Student: How does a binder cover a greasy patch of leucine, methionine and proline while also satisfying the glutamates along its rim? That is the problem posed by this site on a DUF2007 domain-containing protein from Clostridia incertae sedis.

The target is: MLYCPRCSLLAEGTCPQCGGKVREPRENDPVLFARTDALHAAMLEPLLEEEQIPSSRGATVGAAFAMDGGMPMEEIRLYVPYGAYARALELLETIEGAPADEP

The starting minibinder is: PDIEEAIEDFDDFFDELFPESGNRSLYRRFREAFRRIVRRFERYVRRIRRNRGRGDGSDADEDAEEEIYYFLRHMVREFRRTVQRLVRRRRRR

A model of the two together, with the target as the first chain:
Amino acid sequence: MLYCPRCSLLAEGTCPQCGGKVREPRENDPVLFARTDALHAAMLEPLLEEEQIPSSRGATVGAAFAMDGGMPMEEIRLYVPYGAYARALELLETIEGAPADEP
Amino acid sequence: PDIEEAIEDFDDFFDELFPESGNRSLYRRFREAFRRIVRRFERYVRRIRRNRGRGDGSDADEDAEEEIYYFLRHMVREFRRTVQRLVRRRRRR
Repeated sequence: MLYCPRCSLLAEGTCPQCGGKVREPRENDPVLFARTDALHAAMLEPLLEEEQIPSSRGATVGAAFAMDGGMPMEEIRLYVPYGAYARALELLETIEGAPADEP
Repeated sequence: PDIEEAIEDFDDFFDELFPESGNRSLYRRFREAFRRIVRRFERYVRRIRRNRGRGDGSDADEDAEEEIYYFLRHMVREFRRTVQRLVRRRRRR
């Protein structure tokens, strides 16, 4: 698993977004783990904070699109340190994934 | 289908979900974040009504309000489902 520092993405060979060079990920590299909506992001951020995982939002793809009056349909991109990426994915699955009706 | 009614439904939902257990700081933050999102819907509706201008009750006004109400109901449902999922995963047996 490699890392694109320009796009903050994990990749196998070249960056799937920009095609650029990748390198070994470092524990503190910010990694895009979610492209979600305002509701799920607002739930994920406090949840990550509770587990002491710092997170940040990237520039939204629809930032200029917010001229529609700021409807909460814009895409939110969330980043966590690589060291917490696997756990962040688990939390993302809980928030957006299958029913939470398991033990 | 009024935005104000949707806001009341949200508050009732939240009170039903956390009646006595008290609001954990986490779930209180969810509630606050969701209220901010609903307020954005409300501002958007007001802008649509203002942009429709002079005449009240135009066909475009009704279509726009119904569409926003649909999105709001969808978001309330997703919020409810997600919170319930998270609460169930955190309960101890």

Tutor: Every structure and binding verdict here is computed, not measured. At the start, the binder's second and third helices cover target L39, M43, P46 and L47 and reach a loop around M71. Each variant is made from the incumbent, the best design so far, and judged against it.

Student: In what direction, if any, would R85L move binding?

Tutor: Downward, by prediction. On helix 3, R85 hydrogen-bonds to the backbone of target T94. Leucine's side chain cannot do that, which may explain the loss, though the variant cannot be reliably placed on the target.

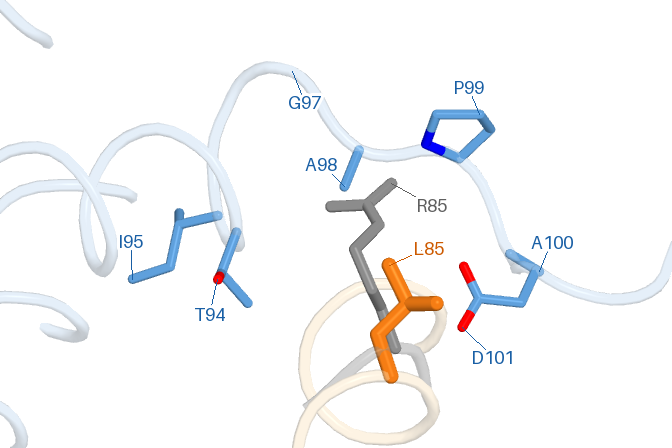
R85L near target T94 and I95, with the old side chain gray, the new one orange and target residues blue. These views use one predicted model apiece and draw its polar contacts as dashes; the text follows the consensus of the predictions, so the two can differ.

Student: Is I37R with R88D something I'd regret ordering?

Tutor: Probably; predicted binding gets worse. On helix 2, I37 rests against target A38 and L39, while binder R88 has no lasting partner. Putting a charge against that nonpolar spot may be costly, but the new arrangement is uncertain and neither swap is isolated.

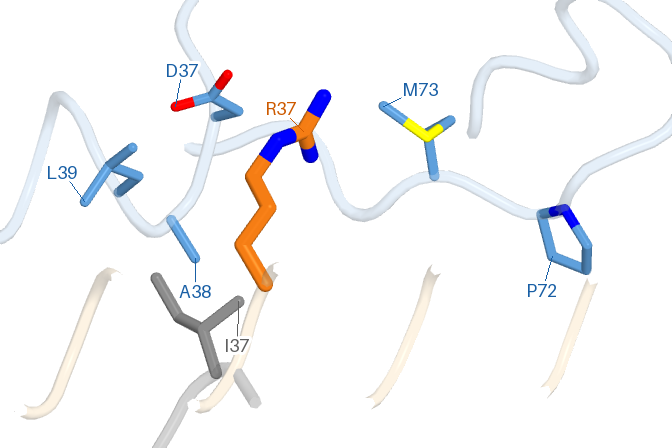
I37R near target A38 and L39.

Student: Is F79V with R89K an upgrade?

Tutor: More of a predicted sidegrade, so the incumbent stays. On helix 3, valine only grazes target L39 and M43, which phenylalanine covers, while lysine replaces arginine's packing against target T94 with a hydrogen bond. The effects may cancel, or both may be small.

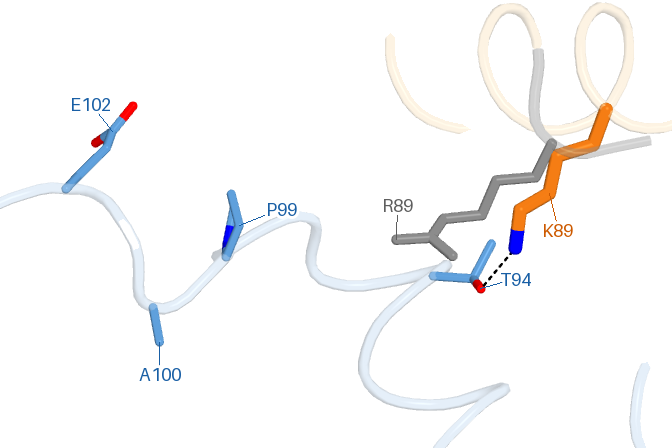
R89K near target T94.

Student: How would binding shift with R29K and F71Y?

Tutor: It would probably not shift, and neither swap is kept. Lysine preserves arginine's contact with target P46 and its salt bridge to E49. The binder's ring at 71 moves from target M71 to M73, and binder F30 picks up target L47.

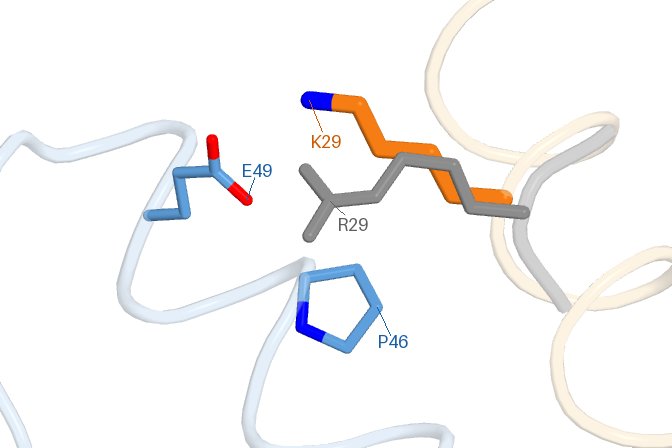
R29K near target P46 and E49.

Student: My colleague thinks L86V binds more poorly than the incumbent. Is that true?

Tutor: No, it is predicted to bind more strongly and becomes the incumbent. Both side chains meet target L47, but the smaller one may let helix 3 settle differently. Binder N23 and E78 gain hydrogen bonds to target E50 and H40, respectively. Binder F30 also reaches target L47, while binder F34 leaves target L39.

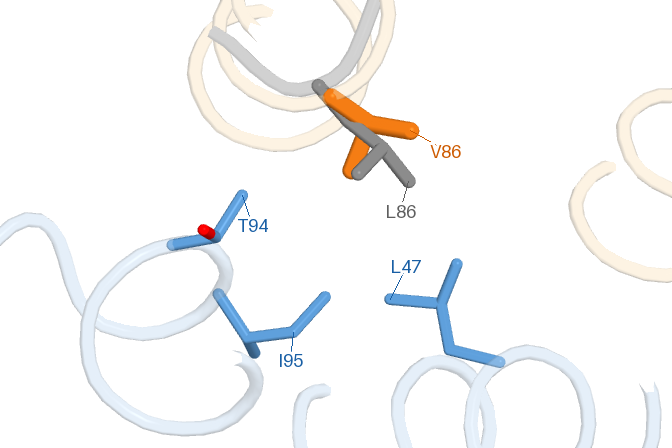
L86V near target L47, T94 and I95.

Student: Which way, if any, would F30Y move binding?

Tutor: Downward, as modelled. On helix 2, tyrosine adds a hydrogen bond to the backbone of target M43 but gives up L47. Binder Y44 gains a bond to the backbone of target G70, while binder E78 loses target H40. The new bonds apparently don't repay the losses.

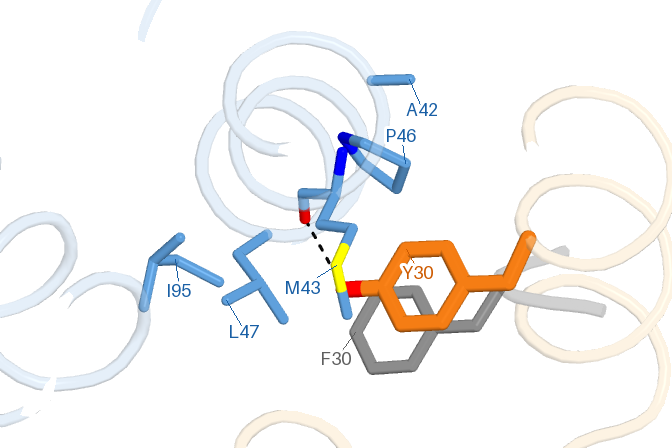
F30Y near target M43, P46 and L47.

Student: Would I regret ordering I37V, T82K and R85Y together?

Tutor: Probably; computed binding falls, and no dependable arrangement emerges. In the incumbent, I37 covers target A38 and L39, T82 nestles against target M43 and I95, and both T82 and R85 hydrogen-bond to the target's backbone. Disturbing any of these could be responsible.

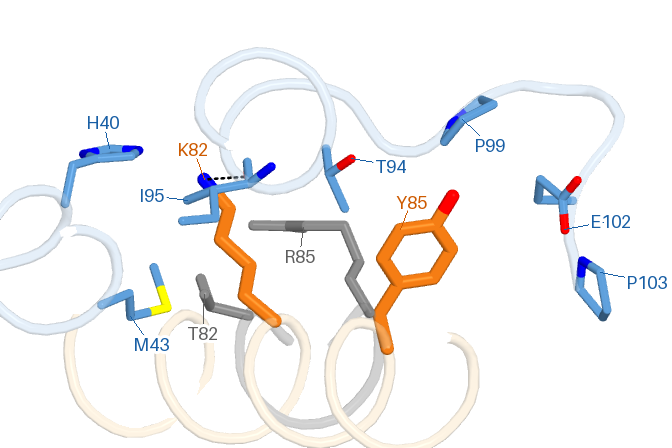
R85Y and T82K near target M43, T94 and I95.

Student: Is F41L an upgrade?

Tutor: No, a predicted sidegrade, and it isn't adopted. On helix 2, F41 leans on target P72, whereas leucine finds no consistent partner. That loop contact seems dispensable.

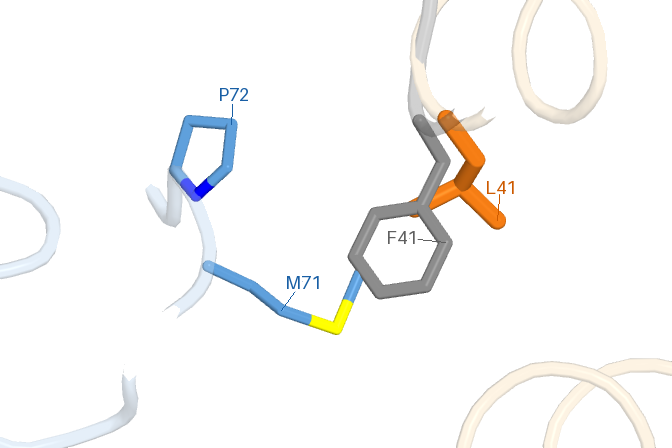
F41L near target M71 and P72.

Student: How would binding shift if the binder took on R29N?

Tutor: It is expected to weaken sharply. R29 lies across target P46 and pairs with E49. The variant's placement is unclear, but asparagine is short and neutral. Since lysine is tolerated, reach and positive charge probably matter here.

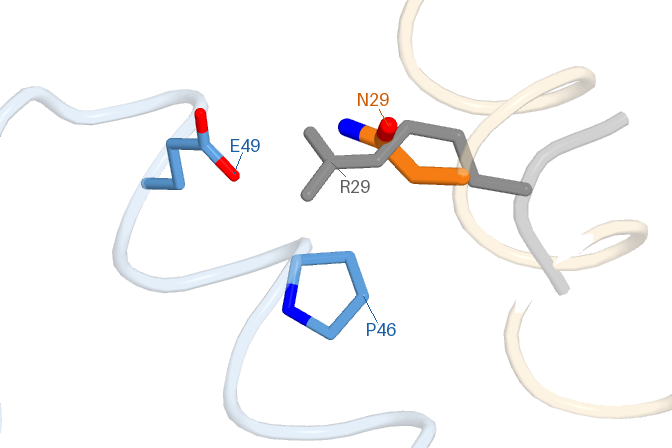
R29N near target P46 and E49.

Student: Does Y44F bind more poorly, as my colleague suspects?

Tutor: Yes, the prediction agrees. On helix 2, Y44 lies against target G69 and G70, while phenylalanine sits against G70 and M71. A polar group may suit this loop's exposed backbone, though the contacts alone don't settle it.

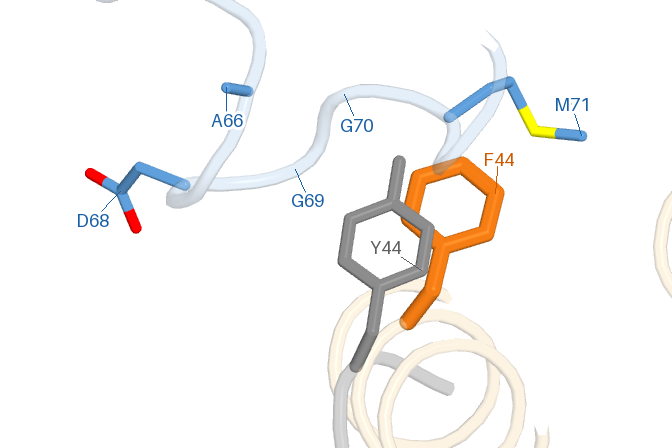
Y44F near target G69, G70 and M71.

Student: In what direction would R40E, V83A and R90L move binding?

Tutor: Steeply downward, by prediction, with no trustworthy picture of the complex. Beforehand, binder R40 has no stable contact, V83 brushes target M43, and R90 pairs with target E50. Removing two positive charges and adding a negative one may suit this acidic target poorly, but no single swap can be blamed.

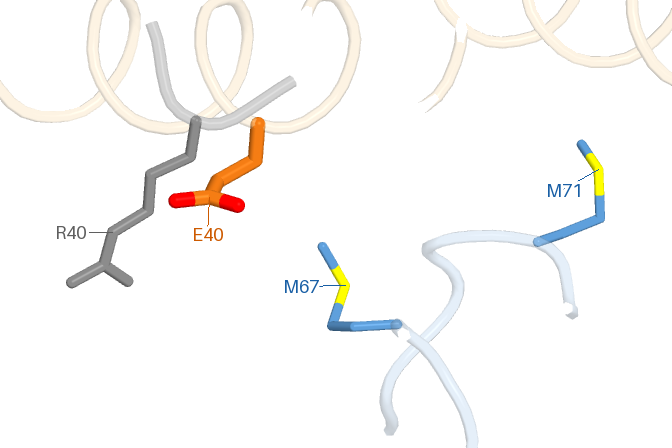
R40E near target M67 and M71.

Student: Is R40W with Y44G an order I'd regret?

Tutor: Probably; modelled binding weakens. Tryptophan replaces an unengaged arginine but only skims target P72, and glycine gives up tyrosine's packing against target G69 and G70. Glycine may also loosen helix 2.

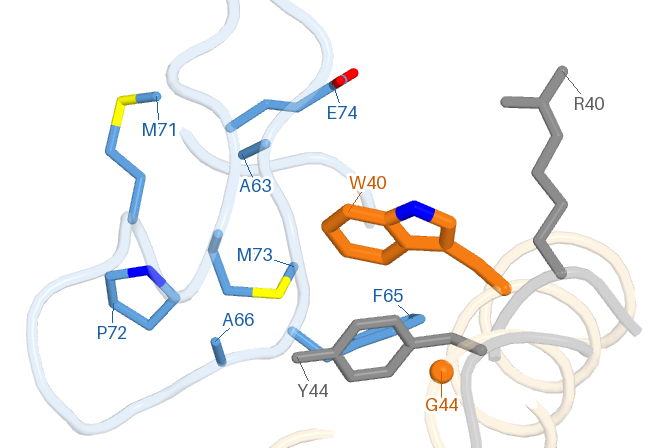
R40W and Y44G near target M71, P72 and E74.

Student: Is the combination of F30Y, M75Q and T82V an upgrade?

Tutor: Yes, a predicted upgrade, and the new incumbent. Y30 again bonds to the backbone of target M43. On helix 3, Q75 keeps methionine's contact with target L39, and V82 keeps target M43 and I95 while shedding threonine's hydrogen bond. Binder R85 gains packing against target T94. Since F30Y alone hurts, its companions seem to make the difference, perhaps because valine suits those greasy neighbors.

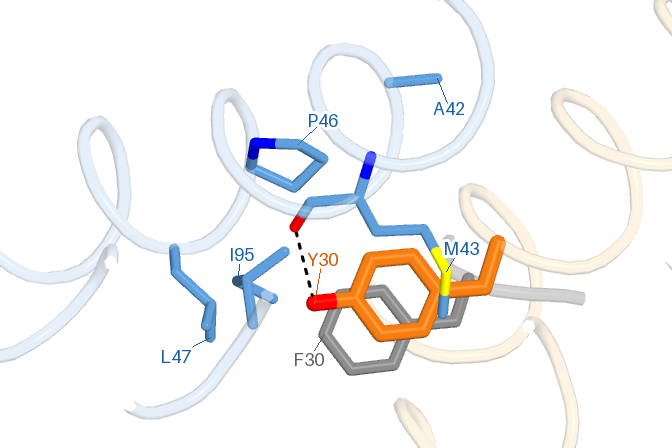
F30Y near target M43, P46 and I95.

Student: How would binding shift with E67M, R85L and R89N?

Tutor: It would likely weaken greatly. Binder R85 loses its bonds to the backbone of target T94 and I95, and binder R89 its packing against target L91 and T94. Both replacements merely graze T94. Binder position 67, previously unengaged, gains only a faint touch on target M71. Long side chains seem valuable at the end of helix 3.

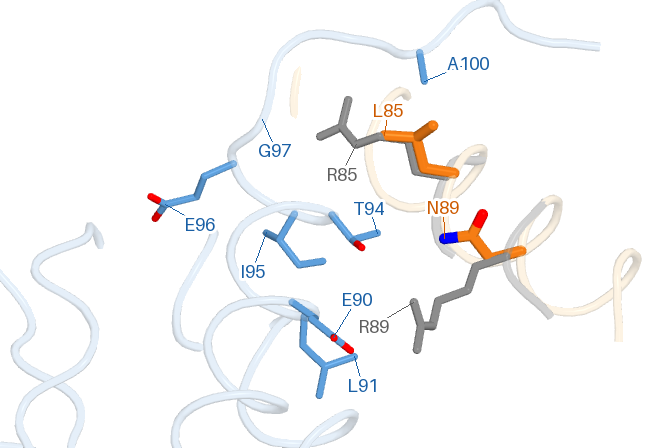
R85L and R89N near target L91, T94 and I95.

Student: My colleague expects poorer binding from L26F, I37T and F71I. What's your opinion?

Tutor: Far poorer, according to the prediction. Binder position 26 still meets target P46 and L47, and position 71 still meets target M71. But threonine at 37 loses target A38 and hardly reaches L39, and binder E78 loses target L39 and H40. Thinner coverage around L39 is a plausible cause, though the swaps aren't separated.

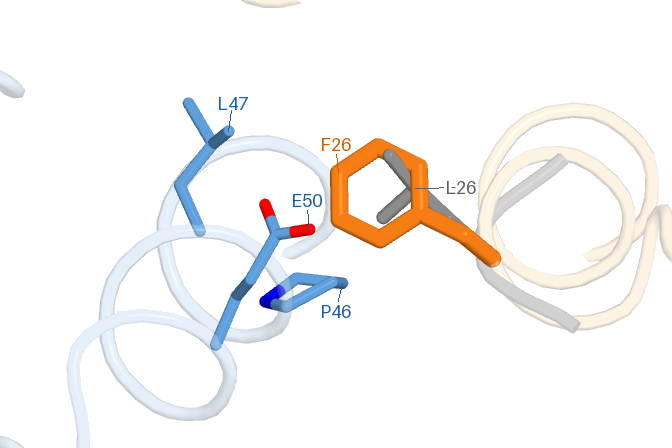
L26F near target P46, L47 and E50.

Student: Which way would Y44H with R90L move binding?

Tutor: Upward, as computed, so both swaps join the incumbent. Y44, by now resting on target P72, gives way to a histidine that hydrogen-bonds to the backbone of target G70 and meets M71. That may outweigh the losses: the salt bridges from binder R90 to target E50 and binder R40 to target E74, plus binder F41's contact with target P72. Still, neither swap is tested alone.

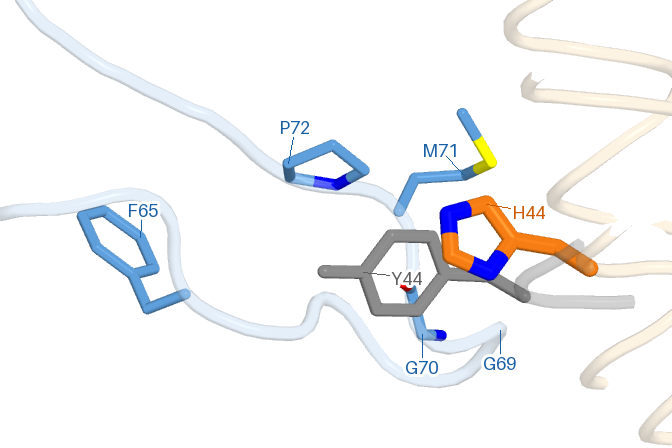
Y44H near target G70, M71 and P72.

Student: Would I regret ordering F41L, Y70R and R89Y?

Tutor: No, predicted binding improves, and all three are kept. Y89 retains arginine's contacts with target L91 and T94, adds L47 and E51, and hydrogen-bonds to E51. Binder R93 gains salt bridges to target E50 and E51. Binder position 41 loosens its contact with target M71, and position 70 stays unengaged. Tyrosine is the likeliest contributor, with a ring for the greasy patch and a hydroxyl for the rim, but that is an inference.

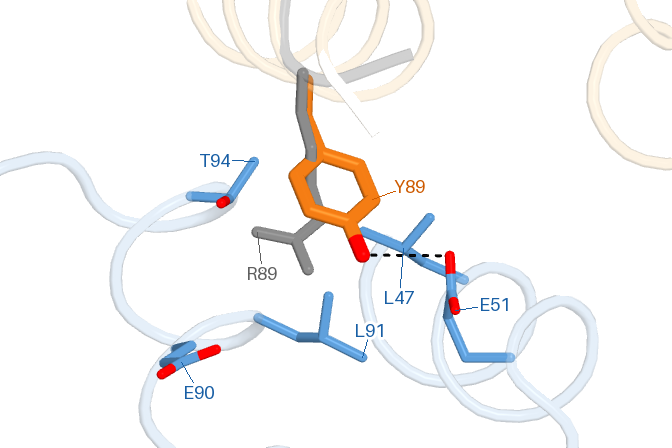
R89Y near target L47, E51, L91 and T94.

Student: Which design comes out best overall?

Tutor: That incumbent, which carries F30Y, F41L, Y44H, Y70R, M75Q, T82V, L86V, R89Y and R90L. It is predicted to bind far better than the start, with a confidently modelled interface.

Its sequence is: PDIEEAIEDFDDFFDELFPESGNRSLYRRYREAFRRIVRRLERHVRRIRRNRGRGDGSDADEDAEEEIYRFLRHQVREFRRVVQRVVRYLRRR

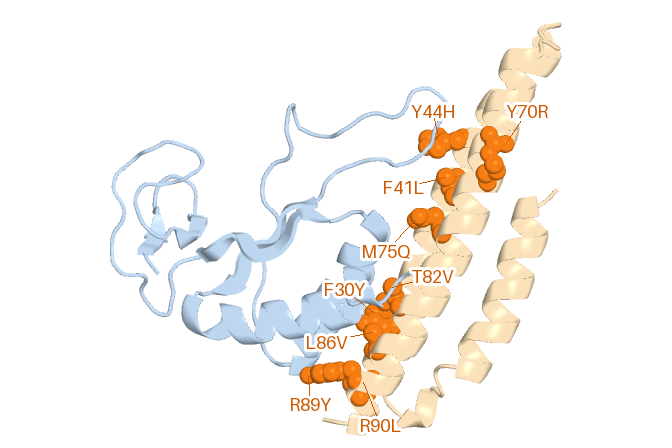
The final complex, with the target pale blue, the binder pale orange and side chains that differ from the start as orange spheres.

Student: So what does this target want from a binder?

Tutor: The predictions favor a largely nonpolar center, with binder L26, Y30, I37, F79, V82 and V86 covering target L39, M43, P46, L47 and I95. Bigger isn't always better, since valine beats leucine at 86.

Around that center, they favor polar groups that reach a partner: a long positive side chain at 29 for target E49, and arginine at 85 for the backbone of target T94 and I95. Histidine at 44 for the target's glycine loop and tyrosine at 89 for target E51 look useful too, though both are seen only in combinations. Binder position 41 is forgiving.

They argue against a short neutral residue at 29, leucine at 85 and phenylalanine at 44, and less directly against polar residues at 37 or added negative charge. An extra hydrogen bond is no guarantee, as tyrosine at 30 is favored only alongside other swaps.